# Nanobody variants against a PqqD family protein

A tryptophan on a helix was the most distinctive residue of this site on the target, a PqqD family protein. Around it lay leucines, tyrosines and several acidic side chains.

Target sequence: MELFDDRVVLFESDEGGEYLLVTCEPSGMGGLVVRQTSEGPLTQWCYEESTHVVETFVAHEGLVALEHFYGVRTSNQVARMLSISFADYDCAQRVRSLLRELDAKFDVIEKPIDRTGNDGICGAA

Starting nanobody: QLQLVESGGGLVQAGGSMRLSCAASRNIIDFATGWHRQAPGKQRELVAKIRRRRTIYADSVKGRFTISRDNTKNTVYLQMNSLKVEDTAVYYCAAGSIDVLRKYWGQGTQVTVSS

A model of the two together, with the target as the first chain:
Amino acid sequence: MELFDDRVVLFESDEGGEYLLVTCEPSGMGGLVVRQTSEGPLTQWCYEESTHVVETFVAHEGLVALEHFYGVRTSNQVARMLSISFADYDCAQRVRSLLRELDAKFDVIEKPIDRTGNDGICGAA
Amino acid sequence: QLQLVESGGGLVQAGGSMRLSCAASRNIIDFATGWHRQAPGKQRELVAKIRRRRTIYADSVKGRFTISRDNTKNTVYLQMNSLKVEDTAVYYCAAGSIDVLRKYWGQGTQVTVSS
Repeated sequence: MELFDDRVVLFESDEGGEYLLVTCEPSGMGGLVVRQTSEGPLTQWCYEESTHVVETFVAHEGLVALEHFYGVRTSNQVARMLSISFADYDCAQRVRSLLRELDAKFDVIEKPIDRTGNDGICGAA
Repeated sequence: QLQLVESGGGLVQAGGSMRLSCAASRNIIDFATGWHRQAPGKQRELVAKIRRRRTIYADSVKGRFTISRDNTKNTVYLQMNSLKVEDTAVYYCAAGSIDVLRKYWGQGTQVTVSS
């Protein structure tokens, strides 16, 4: 069998002059990474960057929870179920909401970010 | 859908102070929020913006204006000190986020600085 394609596109859009891409792939530590990339004038206004990346890292336990939730056995199957369930501009947020419902832990990392601000997406401003 | 309602504008003498408030209809914790202004015959310009604890100011207002946010009240504030006639404009609250892929605007509040 050939090498499986590890990355699944959950959502992609360039409507309204803003490019948005959300992908899902294995994290290399037995978990999952949902990566949101945006580019455009709203991104520039929100983040002071022309391109902004937000990554949601799901630990192995969280991936297992998602596998059980969807009744599937692999991270690729989970990613495909996520794409069917949440294909919209708020896809990454909806994945995080599902993880919270399943009491699964995740970490959010933004790249690159203004160092005068706070870290993480899950807090107060 | 997010609604933004500005308040606190009005008439003030040069050198005076004024505080604008912007109440949001929902939680704005993950939004970038800020103030823009539009003087007669001018294009709308950024005044101040806050996301998390990061703030940005237009050069013309640095040291005189302070933006702040109370996430428990879903409210953004603009404290304006040492006001100048050139600060006269309609001030608009704005909030935006990639998670909703749009920017919302308030209806604006007039600030008039008399000499």

All structures and changes in binding were computed, and none was checked by measurement. Residues were numbered sequentially along each chain, without an antibody scheme.

In the starting model, binder residues A32, H36, K49, A94 and K103 surrounded target W45, while binder I98 lay in a neighbouring, partly hydrophobic patch. A script made each variant by swapping residues in the incumbent, the best nanobody so far.

## 1. Positions 52 and 53

The first variant swapped R to V at position 52 and R to Y at position 53, both in CDR2. R52 had formed a salt bridge with target E110 and rested against I121, while R53 grazed target A125. Predicted affinity decreased, so the start remained the incumbent. V52 kept only the I121 contact, and Y53 had no steady partner. Losing the charge pair may have been costly in this background.

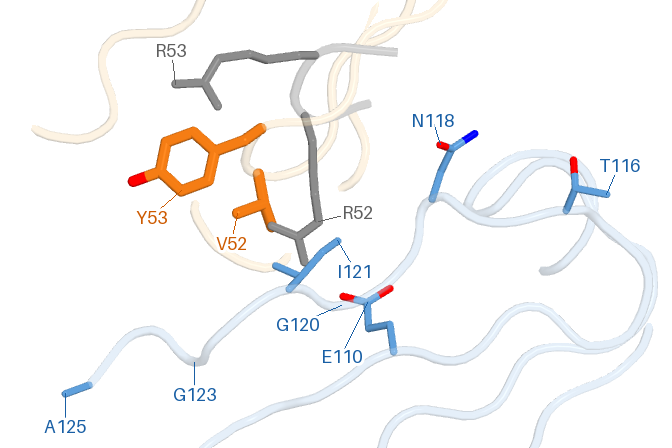
R to V at 52 and R to Y at 53, with old side chains gray, new ones orange, and target residues including E110, I121 and A125 blue. Throughout, dashed lines are the polar contacts of just the one model drawn; a bond that most other predictions lack is treated as absent in the text.

## 2. Positions 53 and 94

R to F at position 53 came with A to Y at position 94, in CDR3. R53 had brushed target A125, and A94 had sat against target W45. The pair was predicted to weaken binding and was dropped. F53 skimmed target E110 and Y94 still met W45, but the pose shifted and binder A32 and H36 lost the tryptophan. Crowding by the tyrosine was a plausible cause.

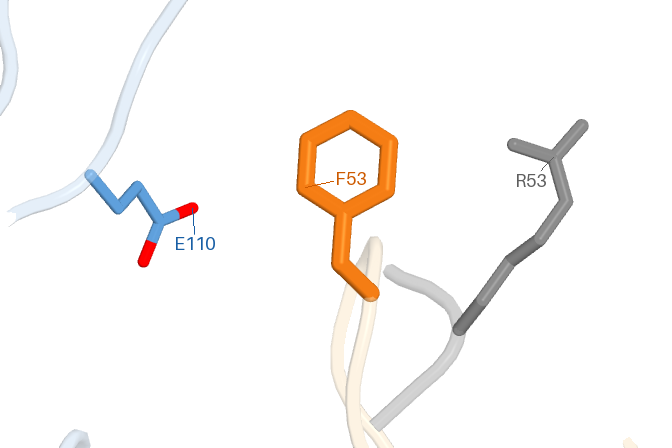
R to F at 53 near target E110, with the old binder laid onto the new pose.

## 3. Position 29

I to V at position 29 shortened a CDR1 residue with no steady target contact. Predicted binding was essentially unchanged, and isoleucine stayed. Valine found no partner either, so the missing methyl group probably mattered little.

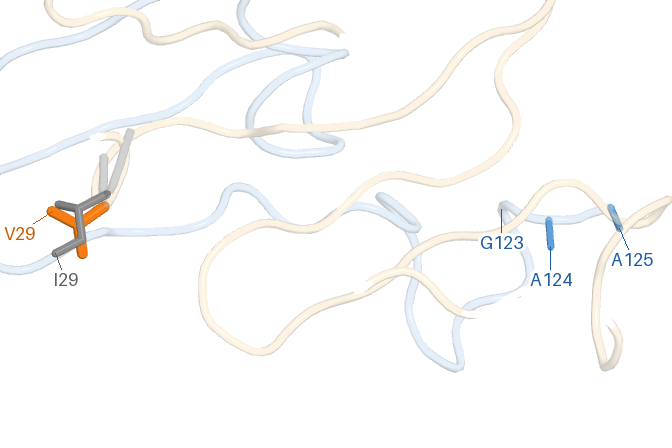
I to V at 29, with target G123, A124 and A125.

## 4. Position 94

A to Y at position 94 was next made alone, replacing the small side chain against target W45. Predicted affinity decreased sharply, and alanine was kept. Y94 touched W45, but the nanobody shifted and its A32, H36 and K49 all came off that ring. The bulky tyrosine apparently took up room the tryptophan needed.

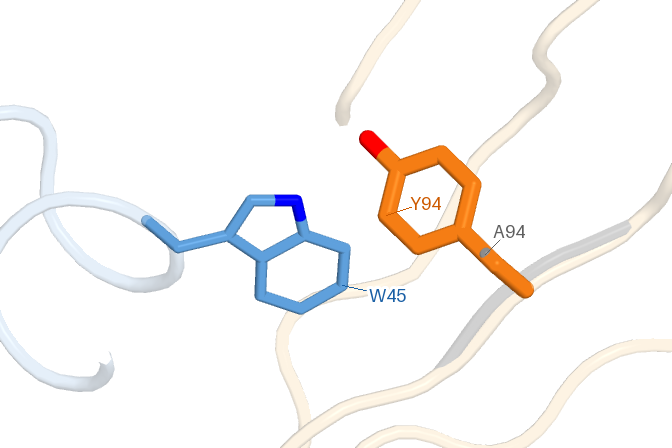
A to Y at 94 beside target W45, with the old binder laid onto the new pose.

## 5. Position 52

R to I at position 52 replaced the arginine that paired with target E110 and touched I121. Predicted binding was weaker, and the incumbent stood. I52 made no lasting contact, and in the shifted pose binder D99 traded its salt bridge with target R96 for contacts with target D90. The arginine may have helped hold the starting design in place.

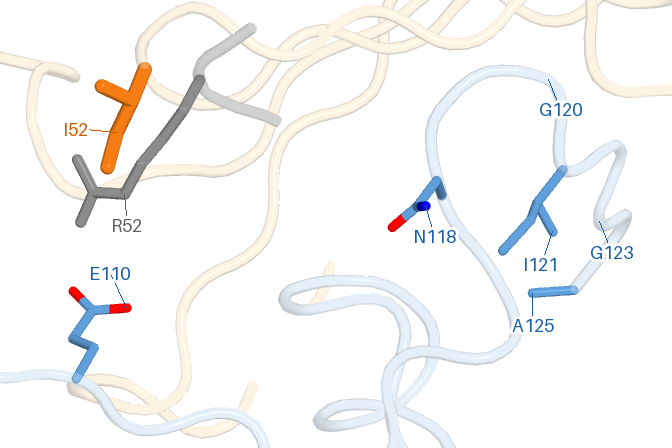
R to I at 52, with target E110, N118 and I121.

## 6. Positions 33 and 51

This variant combined T to G at position 33, in CDR1, with R to K at position 51, in CDR2. T33 had grazed target W45, while R51 lay against target Y47 and formed a salt bridge with E110. Predicted affinity decreased, and neither swap was kept. G33 still grazed W45, and K51 retained Y47 but lost E110. Lysine's shorter reach or glycine's flexibility could have been responsible.

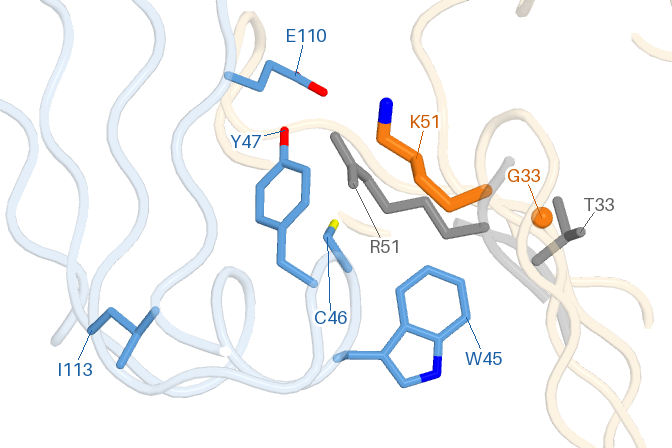
R to K at 51 and T to G at 33, with target W45, Y47 and E110.

## 7. Positions 53 and 96

R to S at position 53 accompanied G to L at position 96, in CDR3. The old contacts were light: R53 with target A125, and G96 with target W45 and C46. Predicted binding was far weaker, and the variant was discarded. No reliable pose emerged, so a clash between leucine and the target helix could only be suspected.

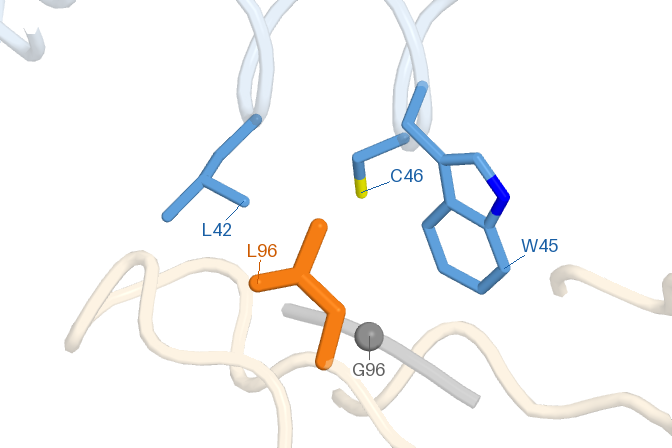
G to L at 96, with target L42, W45 and C46.

## 8. Positions 29 and 32

CDR1 received I to Y at position 29 and A to M at position 32. I29 had lacked a steady partner, whereas A32 touched target W45 and C46. Predicted affinity increased, and this variant became the incumbent. Y29 made no steady contact, and M32 met the same residues as alanine had. Flexible, nonpolar methionine may have filled that space more fully, though neither swap was tested alone.

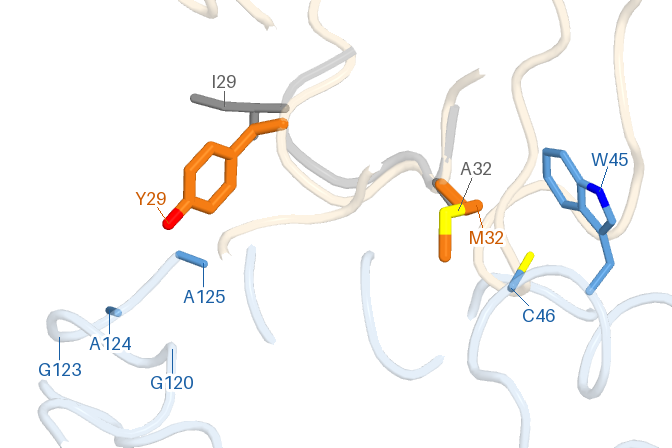
A to M at 32 and I to Y at 29, with target residues including W45 and C46.

## 9. Position 53

R to Y at position 53 replaced an arginine that now brushed target D114 and N118. Predicted affinity held level, and the swap was not adopted. Y53 had no stable contact, suggesting that this position contributed little.

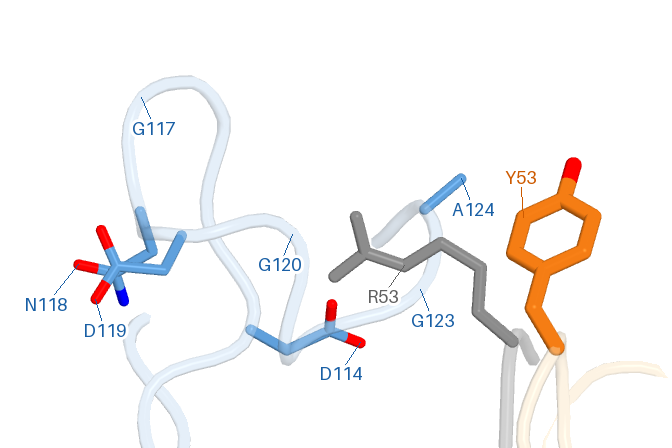
R to Y at 53, with target D114, G117 and N118.

## 10. Position 30

D to E at position 30 lengthened a CDR1 acid that had no consistent target partner. The swap was predicted to weaken binding, so aspartate stayed. E30 also lacked a partner, and the contacts did not explain the result.

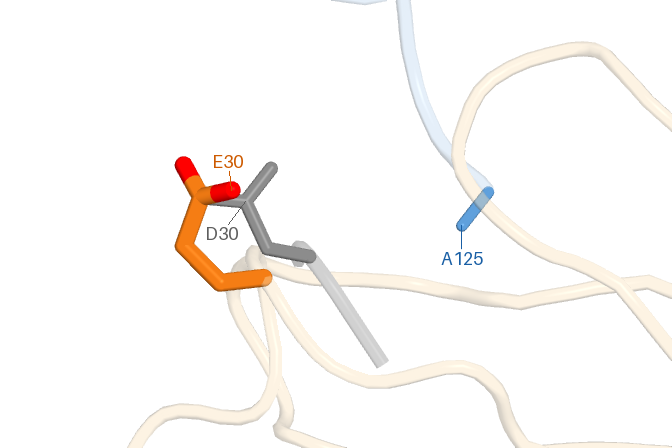
D to E at 30, with target A125.

## 11. Position 96

G to E at position 96 put an acid where glycine had skimmed target W45 and C46. Predicted affinity decreased steeply, and the incumbent was retained. The complex could not be modelled with confidence. There was probably too little room for a side chain, or the loop needed a backbone shape that favors glycine.

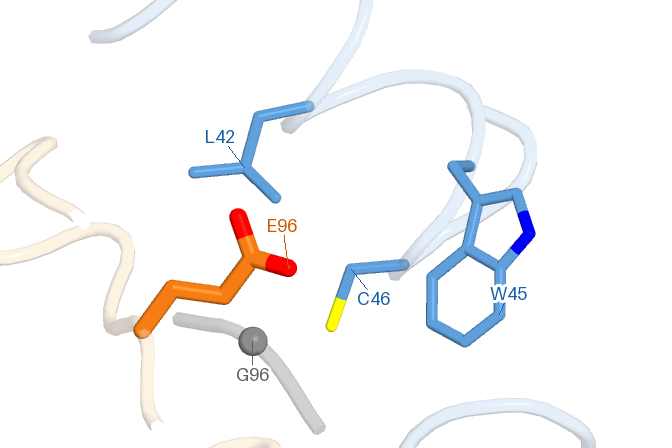
G to E at 96, with target L42, W45 and C46.

## 12. Position 96

G to R at position 96 placed the opposite charge beside target W45 and C46. Predicted binding was again much weaker, and glycine remained. No dependable pose was found. Similar outcomes with both charges pointed to size or backbone geometry more than electrostatics.

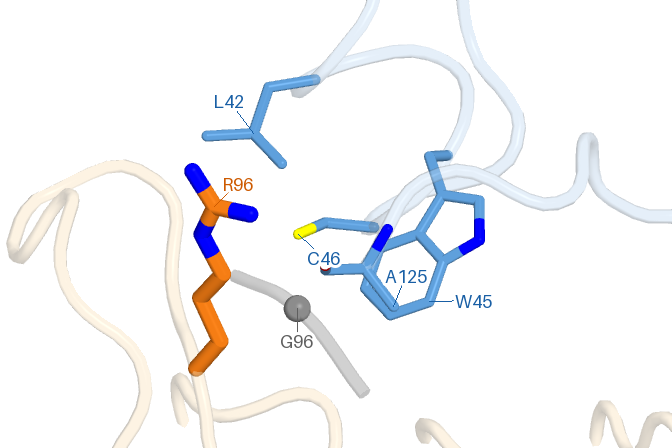
G to R at 96, with target L42, W45, C46 and A125.

## 13. Positions 49 and 96

K to R at position 49, in CDR2, was paired with G to A at position 96. K49 had lain against target W45, hydrogen-bonded to its backbone and formed a salt bridge with target E48; G96 had grazed W45 and C46. The swaps were predicted to weaken binding greatly and were dropped. The pose was uncertain. Even a methyl group at 96 may have been too much, but the larger arginine at 49 could also have interfered.

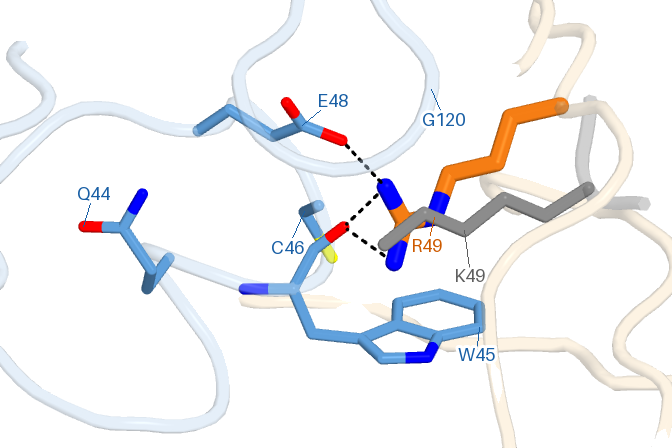
K to R at 49, with target Q44, W45, C46 and E48.

## 14. Positions 52 and 103

R to L at position 52 came with K to R at position 103, in CDR3. R52 had paired with target E110, and K103 had rested on target W45. Predicted binding was about the same, leaving the incumbent in place. L52 only brushed E110, R103 kept W45, and binder I98 and D99 gained target L20 and D90, respectively. Either the salt bridge mattered less in this background or the other changes offset its loss.

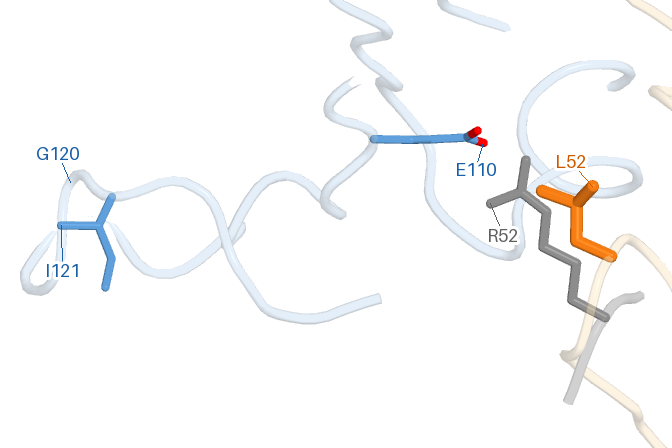
R to L at 52, with target E110, G120 and I121.

## 15. Position 99

D to E at position 99 extended the CDR3 acid that formed a salt bridge with target R96. Predicted binding was stronger, making this the new incumbent. E99 gave up R96, hydrogen-bonded to target Q36 and lay against D90 and Q93. Binder D30 gained a hydrogen bond to Q93 and binder I98 reached target L20, although binder K49 lost its packing against W45. The extra methylene probably brought the carboxylate within reach of the glutamine amide.

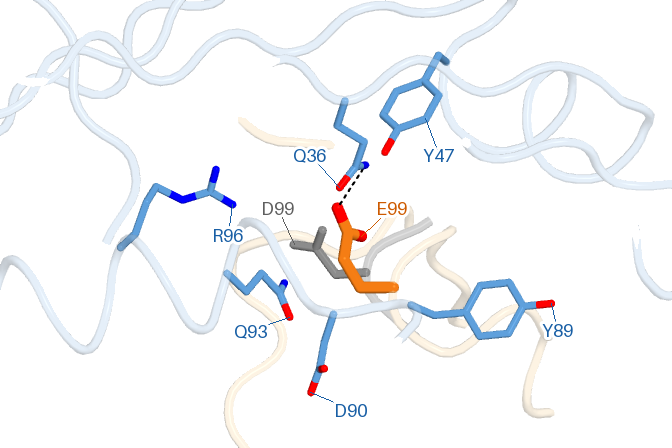
D to E at 99, with target Q36, D90, Q93 and R96.

## 16. Position 53

R to E at position 53 reversed a charge in light contact with target D114, T116 and G117. Predicted affinity hardly moved, and arginine stayed. E53 had no steady partner, consistent with a peripheral position indifferent to charge.

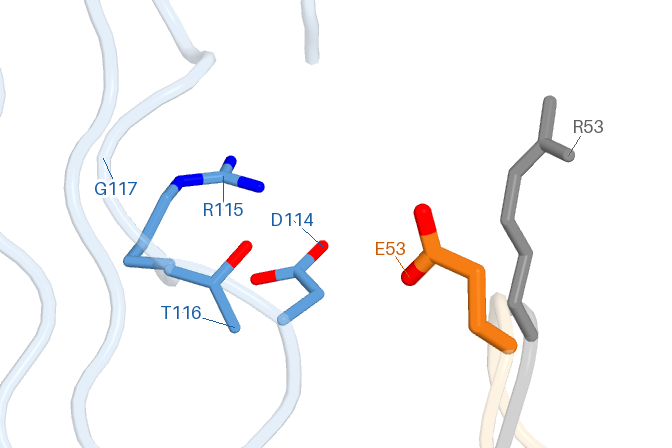
R to E at 53, with target D114, R115, T116 and G117.

## 17. Position 99

E to M at position 99 replaced the carboxylate that bonded to target Q36 and lay beside D90 and Q93. Predicted affinity decreased, so glutamate was retained. M99 still touched D90 and Q93 but lacked the hydrogen bond, and binder K103 lost target L42. The position seemed to need a polar tip as well as length.

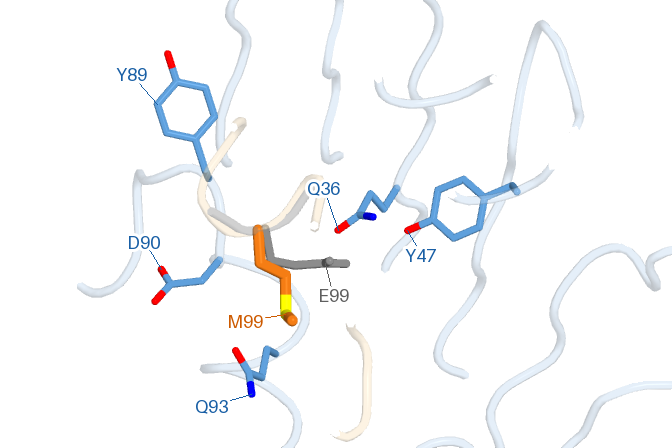
E to M at 99, with target Q36, D90 and Q93.

## 18. Positions 53 and 98

R to S at position 53 was combined with I to H at position 98, in CDR3. R53 had skimmed target D114, T116 and G117, while I98 nestled among target E18, L20, S38, L42, T43 and Y47. Predicted binding was far weaker, and both swaps were discarded. S53 had no steady contact. H98 hydrogen-bonded to target Q36 and Y47 but left the rest of the patch, and binder E99 lost its own bond to Q36. Given the tolerance at 53, lost hydrophobic packing at 98 was the likelier cause, though it was not isolated.

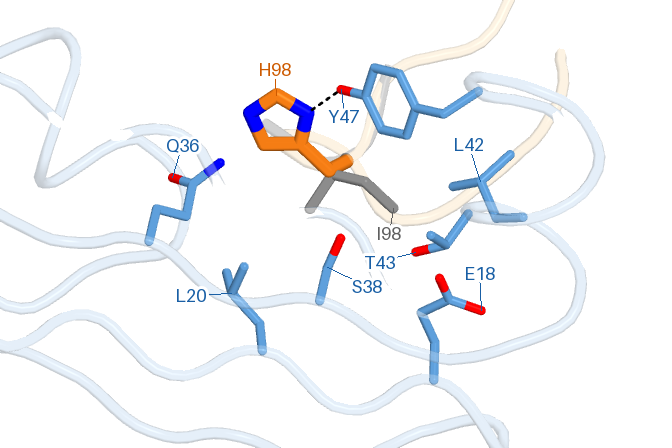
I to H at 98, with target L20, Q36, L42, T43 and Y47.

## 19. Positions 29 and 32

Y to S at position 29 accompanied M to W at position 32. Y29 had brushed target T116, and M32 had pressed against target W45 and C46. The pair was predicted to weaken binding markedly, and the incumbent stood. S29 had no steady partner, and W32 met C46 and Y47 but not W45. In the shifted pose, binder R51 lost Y47 and binder I98 lost target E18 and L20. The rigid indole may have been too large, although a contribution from serine could not be excluded.

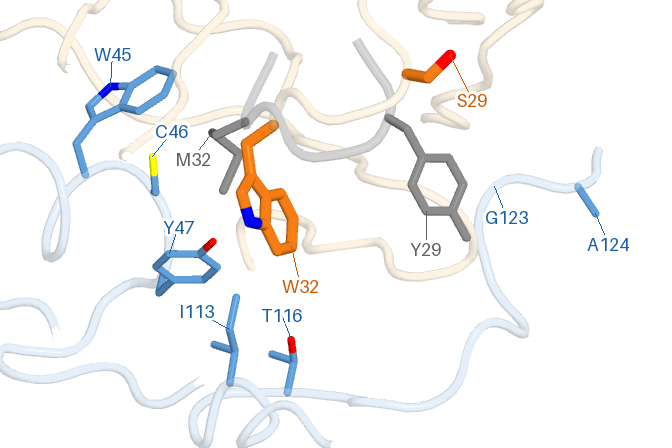
M to W at 32 and Y to S at 29, with target W45, C46, Y47 and T116.

## The resulting design and what the target favored

Variant 15 was the best overall, carrying I to Y at position 29, A to M at position 32 and D to E at position 99. Its predicted binding was far stronger than the start's, and its interface was modelled with confidence.

Final nanobody: QLQLVESGGGLVQAGGSMRLSCAASRNIYDFMTGWHRQAPGKQRELVAKIRRRRTIYADSVKGRFTISRDNTKNTVYLQMNSLKVEDTAVYYCAAGSIEVLRKYWGQGTQVTVSS

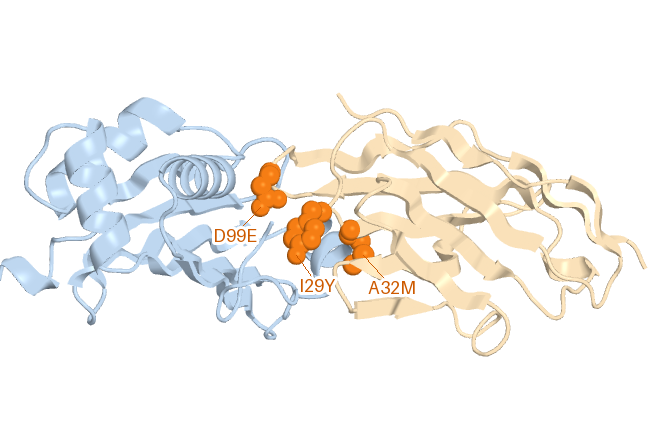
The final complex, with the target pale blue, the binder pale orange and side chains that differ from the start as orange spheres.

The predictions favored a close fit around target W45, supplied by binder M32, H36, K49, A94 and K103. That meant a small residue at 94, glycine at 96 and, probably, a flexible nonpolar side chain at 32. Nearby, they favored an aliphatic residue at binder position 98 against target L20, L42 and Y47, and glutamate at 99 to reach target Q36. Basic binder residues K49 and R51 paired with target E48 and E110, though neither was swapped alone. Aspartate was preferred to glutamate at binder position 30, the value of arginine at 52 seemed to depend on context, and 53 tolerated varied chemistry.

The predictions argued against side chains at 96, tyrosine at 94 and a nonpolar tip at 99. Less directly, through paired swaps, they also argued against tryptophan at 32 and histidine at 98.